The target was glutathione transferase from Actinomycetes.

Target sequence: MIYHFCPAAAWDPTATTYVPAGFAADGFVHLSDRGTVHLPATALHRGAHDLLLLTVDPALVDAPLRWEPGDPADPAAPWFPHLYGPLPVRAVVRTDPWLPGPDGAFAPPSW

Starting minibinder sequence: MKYTLEEAKEIYMKAFNEQTRVIRKYGKSPRIPKNRKLYDKAQKAFDEARPIHEEAKREAAKQ

Co-folded model of the target and the binder:
């Protein structure tokens, strides 16, 4: 499984596809491996209590997935799966409220 | 030769899992030429499995 996070208000389970706010500028949906998803969540949303963690089945997406560095300018940056198309809502097999620890940092999901 | 949806999904997921394994083991070391070649090979195999799986999904949706 691979993962995405968004504010709960941005998620509509009745839609056909999900398109995050940055998609038009980026050209892909930012996804993450379980071991790394907490890194961008902490960097972008430290202390946020409104995040929803989306668990994505990679067999149910219908656009190219490419693993690329999260920061192309940093060759030591962790690599993340980028989906070059909208995320089908049916590819999201579970959603979970995702809360930070006391210091505002997120931890890897156990699922 | 055409694959069933189940076969095409298995081929796709095997390639995805191999790519994930390579990245988890070598992902922070793309500067090492051997590791970059292993990653590029795994990515190529995954890219080749995707159209097979997409075609099988389209065929299943017609039925």
């Amino acid at each position: 499984m691979i993962y995405h996070f968004c504010p709960a208000a941005a998620w509509d389970p009745t839609a056909t596809t999900y398109v995050p706010a940055g998609f038009a500028a980026d050209g892909f949906v930012h996804l993450s491996d379980r071991g790394t998803v907490h890194l961008p969540a902490t960097a972008l949303h430290r202390g946020a209590h409104d995040l929803l963690l989306l668990t994505v089945d990679p067999a149910l997406v219908d656009a190219p997935l490419r693993w690329e560095p999260g920061d192309p300018a940093d060759p030591a940056a962790p690599w993340f799966p980028h989906l070059y198309g909208p995320l089908p809502v049916r590819a999201v097999v579970r959603t979970d409220p995702w809360l930070p620890g006391p210091d505002g940092a997120f931890a890897p999901p156990s699922w | 030769m055409k694959y069933t949806l189940e076969e095409a999904k298995e081929i796709y997921m095997k390639a995805f899992n191999e790519q994930t394994r390579v990245i988890r083991k070598y992902g922070k070391s793309p500067r090492i030429p051997k590791n970059r070649k292993l990653y590029d090979k795994a990515q190529k195999a995954f890219d080749e499995a995707r159209p097979i799986h997409e075609e099988a999904k389209r065929e299943a949706a017609k039925q």

All structures and effects described here were predicted by computation, not measured.

The first trial, R24I in the binder's first helix, gave a variant predicted to bind more weakly. Arg24 had formed a salt bridge with target Asp33, which uncharged isoleucine cannot do. However, the variant could not be placed reliably on the target, so the cause remained uncertain. The starting sequence remained the working design.

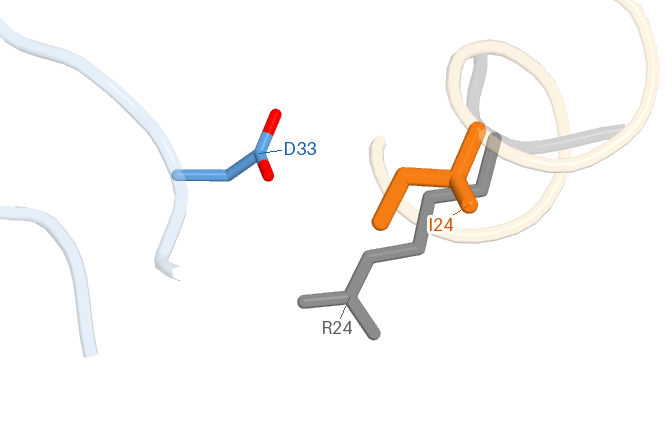
R24I beside target Asp33, with the old side chain in gray, the new one in orange and target residues in blue. These views use one predicted model apiece and draw its polar contacts as dashes; the text goes by what most predictions agree on, which may be fewer bonds.

With G27L and R31F together in its loop, the design was expected to be a far weaker binder, and both were dropped. The backbone of Gly27 had hydrogen-bonded to target Trp79, while Arg31 had rested against target Pro75. Glycine permits turns that leucine may strain, but without a trustworthy model of the complex or separate variants, neither mutation could be blamed.

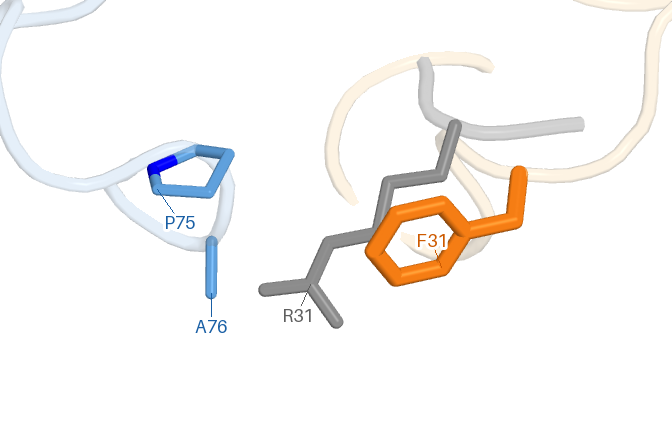
R31F near target Pro75 and Ala76, with the variant overlaid on the earlier design's pose.

Q19V, in the first helix, was predicted to make the design bind more tightly. Both side chains lay against target Trp67, and nonpolar valine probably suited that ring better than a polar amide did. Binder Phe16 and Phe46 also gained contact with it, and binder Arg36 reached target Trp79, although the binder's Arg24 salt bridge and Gly27 hydrogen bond disappeared. Val19 entered the working design.

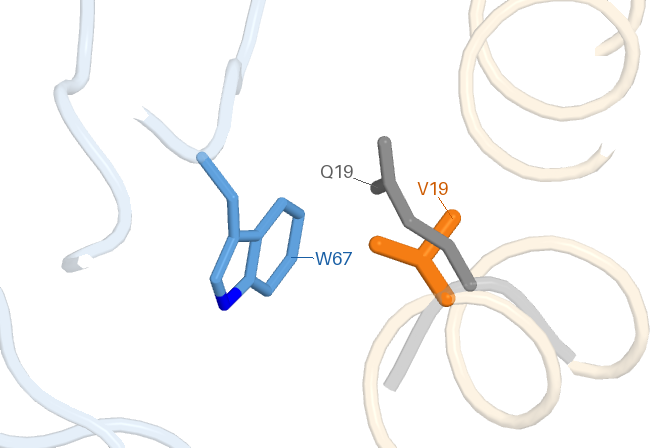
Q19V beside target Trp67.

Y12W, also in the first helix, was expected to yield a weaker binder and was not kept. Tryptophan still touched target Pro58 and Ala59 but lost tyrosine's hydrogen bond to the Pro58 backbone. Binder Lys9 and Met13 also lost contact with this patch, suggesting that the larger ring disturbed its neighbors' fit.

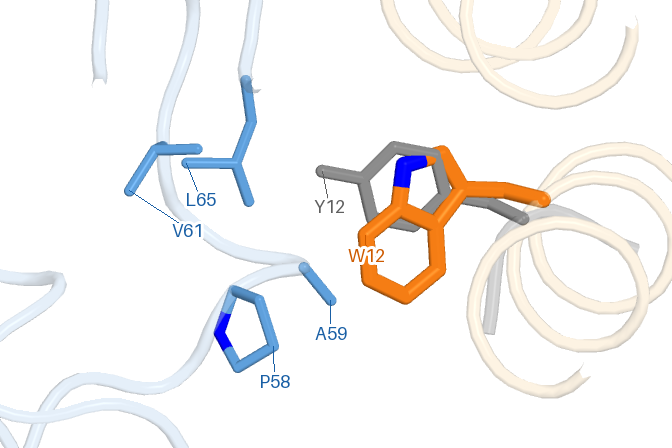
Y12W among target Pro58, Ala59, Val61 and Leu65.

The next trial paired T20N in the first helix with Y39L in the second, and the variant was predicted to bind more weakly. Position 20 only grazed target Asp33 and Trp67 before and after. Tyr39 had contacted target Trp67 and Trp79 and hydrogen-bonded to the Trp67 backbone, whereas leucine reached only Trp79. Losing the aromatic ring may have mattered, though the pairing left that unproven. Neither mutation was retained.

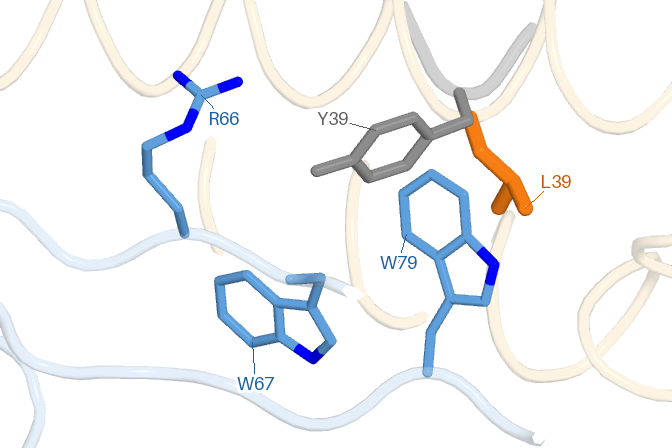
Y39L with target Arg66, Trp67 and Trp79.

Combining K28I in the loop with R50K in the second helix was expected to make a weaker binder, so the working design stood. Position 28 stayed at the fringe of the interface. Lys50 preserved arginine's contacts with target Ala63 and Pro64 and added hydrogen bonds to the target backbone at Asp62 and Ala63. Elsewhere, binder Ile23 lost target Trp79, and binder Glu54 sat close to the like-charged Asp62. These costs may have outweighed the new bonds, but could not be assigned to either mutation.

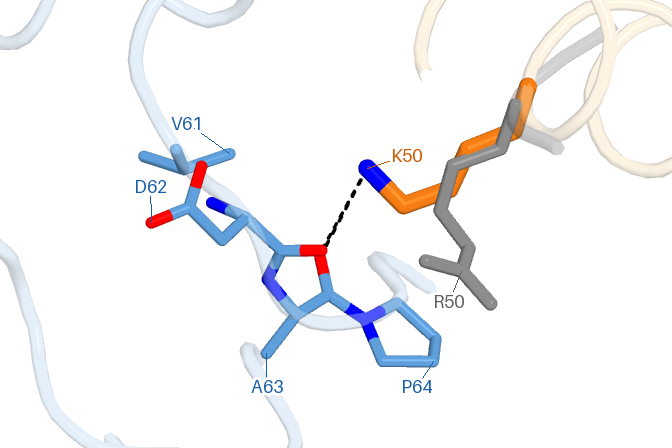
R50K alongside target Val61, Asp62, Ala63 and Pro64.

A variant carrying F16L in the first helix and D47Q in the second was predicted to bind far more weakly and was set aside. Phe16 had nestled against target Ile2, Pro58 and Trp67, and Asp47 had formed a salt bridge with target Arg66. No dependable bound arrangement emerged, so the smaller hydrophobic side chain, the missing charge or both could have been responsible.

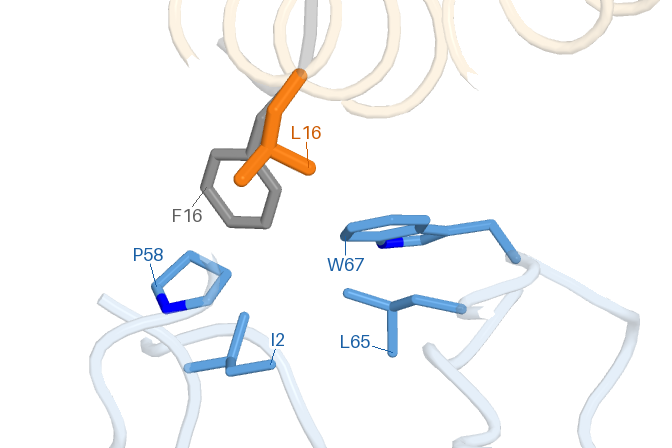
F16L near target Ile2, Pro58, Leu65 and Trp67.

P30M in the loop and R50F in the second helix together produced what was expected to be a stronger binder. Methionine maintained proline's contact with target Trp79. Phenylalanine covered target Ala63 and Pro64, as arginine had, and extended to Asp62, perhaps because a flat ring fitted this target loop well. Both mutations joined the working design, although this trial did not separate their effects.

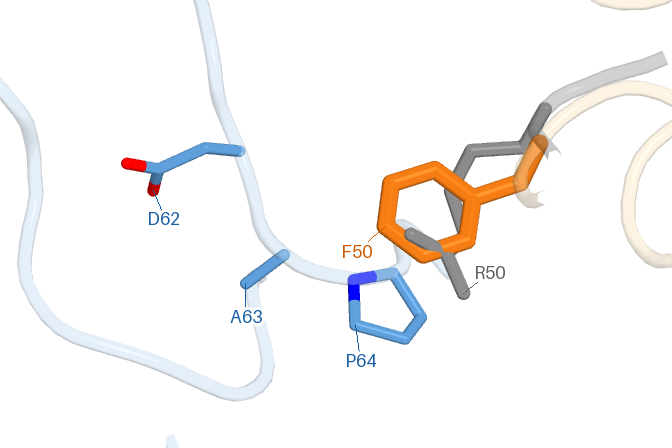
R50F beside target Asp62, Ala63 and Pro64.

After Y39H in the second helix, the design was predicted to bind more tightly, and the mutation was carried forward. Histidine stayed against target Trp67 and Trp79 but gave up tyrosine's hydrogen bond to the Trp67 backbone, while binder Arg31 gained contact with target Ala76. That bond therefore seemed dispensable, and a compact aromatic ring may have fitted the tryptophans better.

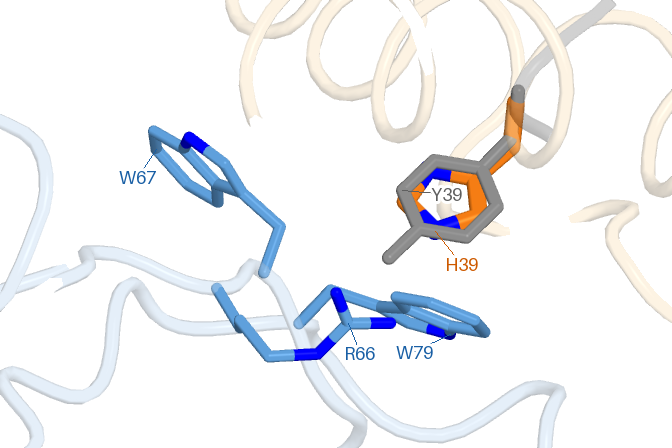
Y39H with target Arg66, Trp67 and Trp79.

I23V in the first helix left predicted binding about the same and was not adopted. Valine, one carbon smaller, still reached target Trp67 and Trp79, so either branched side chain appeared sufficient. Binder His39 gained a hydrogen bond to the Trp67 backbone, while binder Arg31 lost target Ala76.

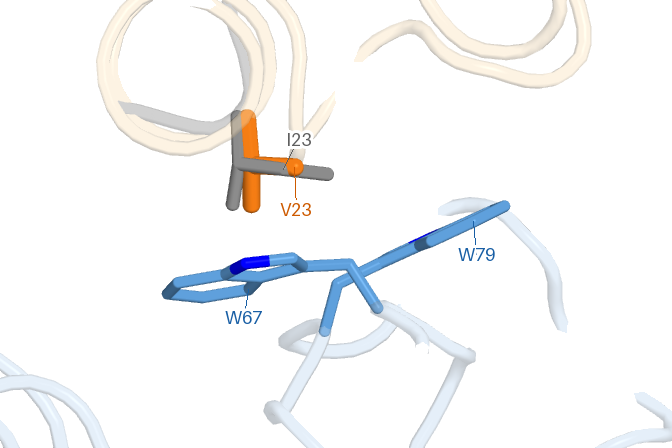
I23V next to target Trp67 and Trp79.

F50R restored arginine in the second helix, and the result was expected to be a weaker binder. Contact with target Ala63 and Pro64 survived, but packing against Asp62 did not, despite the opposite charges. Because binder Met30 was unchanged, this trial isolated a benefit from Phe50, which stayed in the working design.

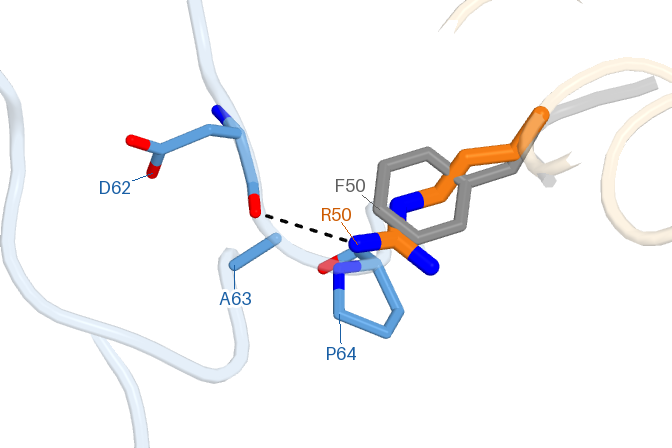
F50R beside target Asp62, Ala63 and Pro64.

With E54H in the second helix, the design was predicted to bind about as tightly as before. Glutamate had lain against target Asp62, which histidine only brushed. Binder Lys57 gained a salt bridge to that aspartate and a hydrogen bond to the backbone of target Ala59, without evident net benefit. Glu54 was retained.

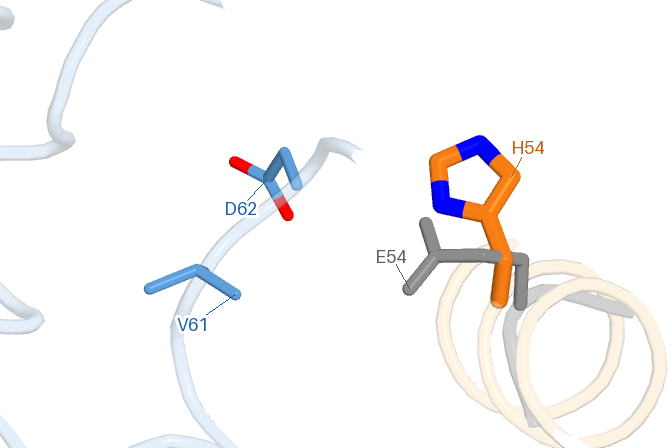
E54H near target Val61 and Asp62.

T20S in the first helix made little difference to predicted binding and was left out. Lacking threonine's methyl group, serine lost contact with target Trp67 and merely skimmed Asp33. The binder's Arg24 salt bridge also went, but its Phe16 and Phe46 met Trp67, possibly compensating.

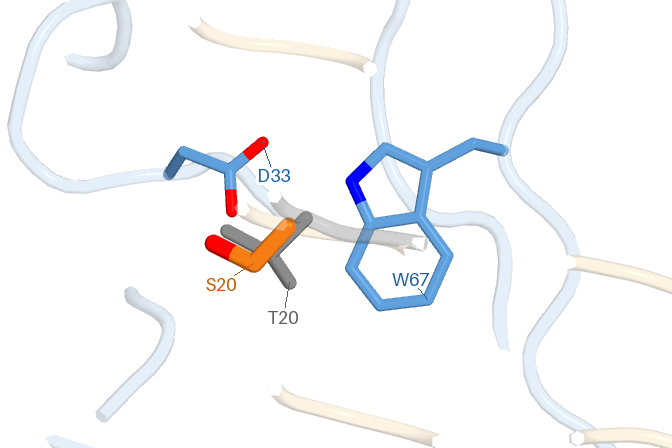
T20S with target Asp33 and Trp67.

The loop mutation K28F was expected to give a comparable binder and was not taken up. Lysine had scarcely reached target Ala76, whereas phenylalanine settled against target Thr36, Leu39 and Pro78. Binder Phe16 and Phe46 again met target Trp67, and the binder's Arg24 salt bridge was lost. The contacts did not explain why the added packing brought no gain.

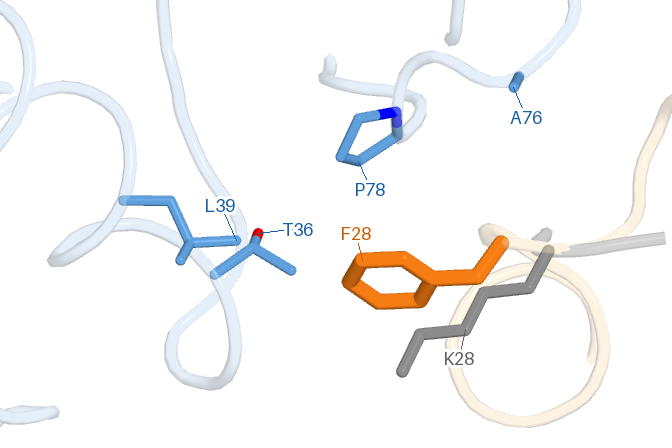
K28F among target Thr36, Leu39, Ala76 and Pro78.

E54Y in the second helix left predicted binding essentially unchanged, so the working design kept Glu54. Tyrosine preserved the contact with target Asp62, and binder Lys57 gained the same interactions as with E54H. This position seemed to tolerate quite different side chains.

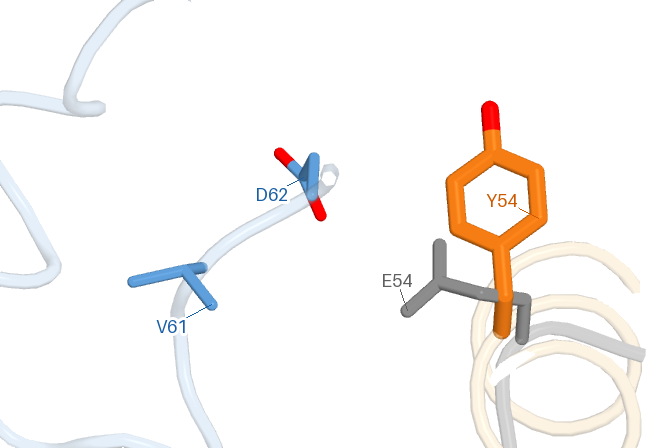
E54Y near target Val61 and Asp62.

With F16V in the first helix, the variant was predicted to bind more weakly and was discarded. Phenylalanine had spanned target Ile2, Pro58 and Leu65. Valine kept Pro58 and touched Trp67 but lost Ile2 and Leu65, probably because it was too short to fill this hydrophobic patch. Binder Thr20 also lost its contact with Trp67.

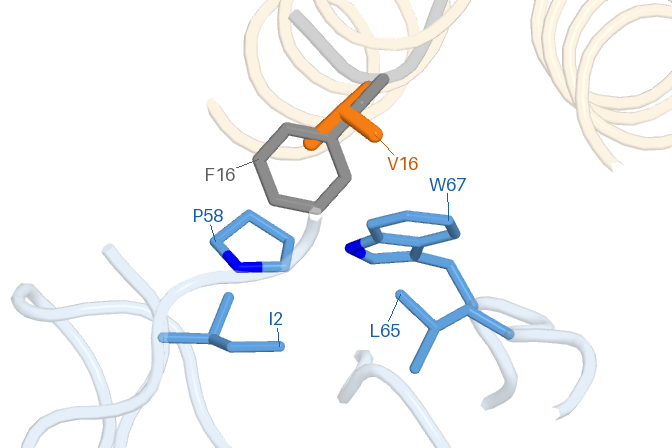
F16V near target Ile2, Pro58, Leu65 and Trp67.

The best design overall carried Q19V, P30M, Y39H and R50F, and was expected to be a far stronger binder than the start.

Final sequence: MKYTLEEAKEIYMKAFNEVTRVIRKYGKSMRIPKNRKLHDKAQKAFDEAFPIHEEAKREAAKQ

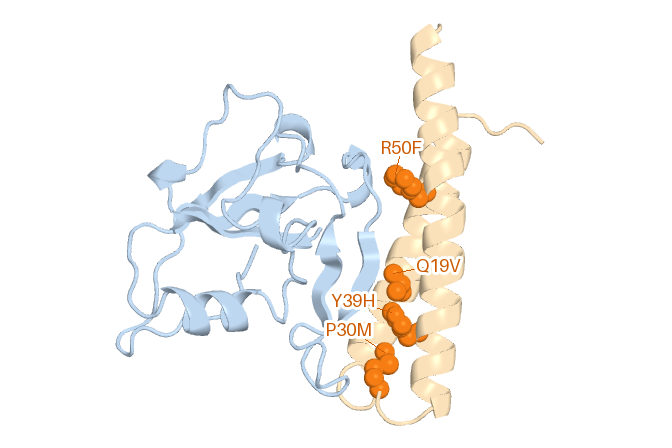
The whole final complex, with the target in pale blue, the binder in pale orange and side chains that differ from the start as orange spheres.

Taken together, the predictions favored close nonpolar and aromatic packing against this target. Around target Trp67 and Trp79, they favored a binder with valine at 19, a branched hydrophobic residue at 23 and histidine at 39. Binder Met30 sat there too, though its own contribution was never isolated. Phenylalanine was preferred at binder position 16, against target Ile2, Pro58 and Leu65, and at 50, across the target loop from Asp62 to Pro64. Binder Tyr12 supplied both packing and a hydrogen bond at target Pro58.

The best design also retained salt bridges from binder Arg24 and Asp47 to target Asp33 and Arg66, respectively, although the former often vanished without a net predicted penalty and the latter was never tested alone. The predictions argued against tryptophan at binder position 12, a smaller side chain at 16, isoleucine at 24, arginine at 50, and bulky hydrophobic replacements at 27 and 31 together. Binder positions 20, 28 and 54 tolerated the single mutations tried but offered no predicted gain.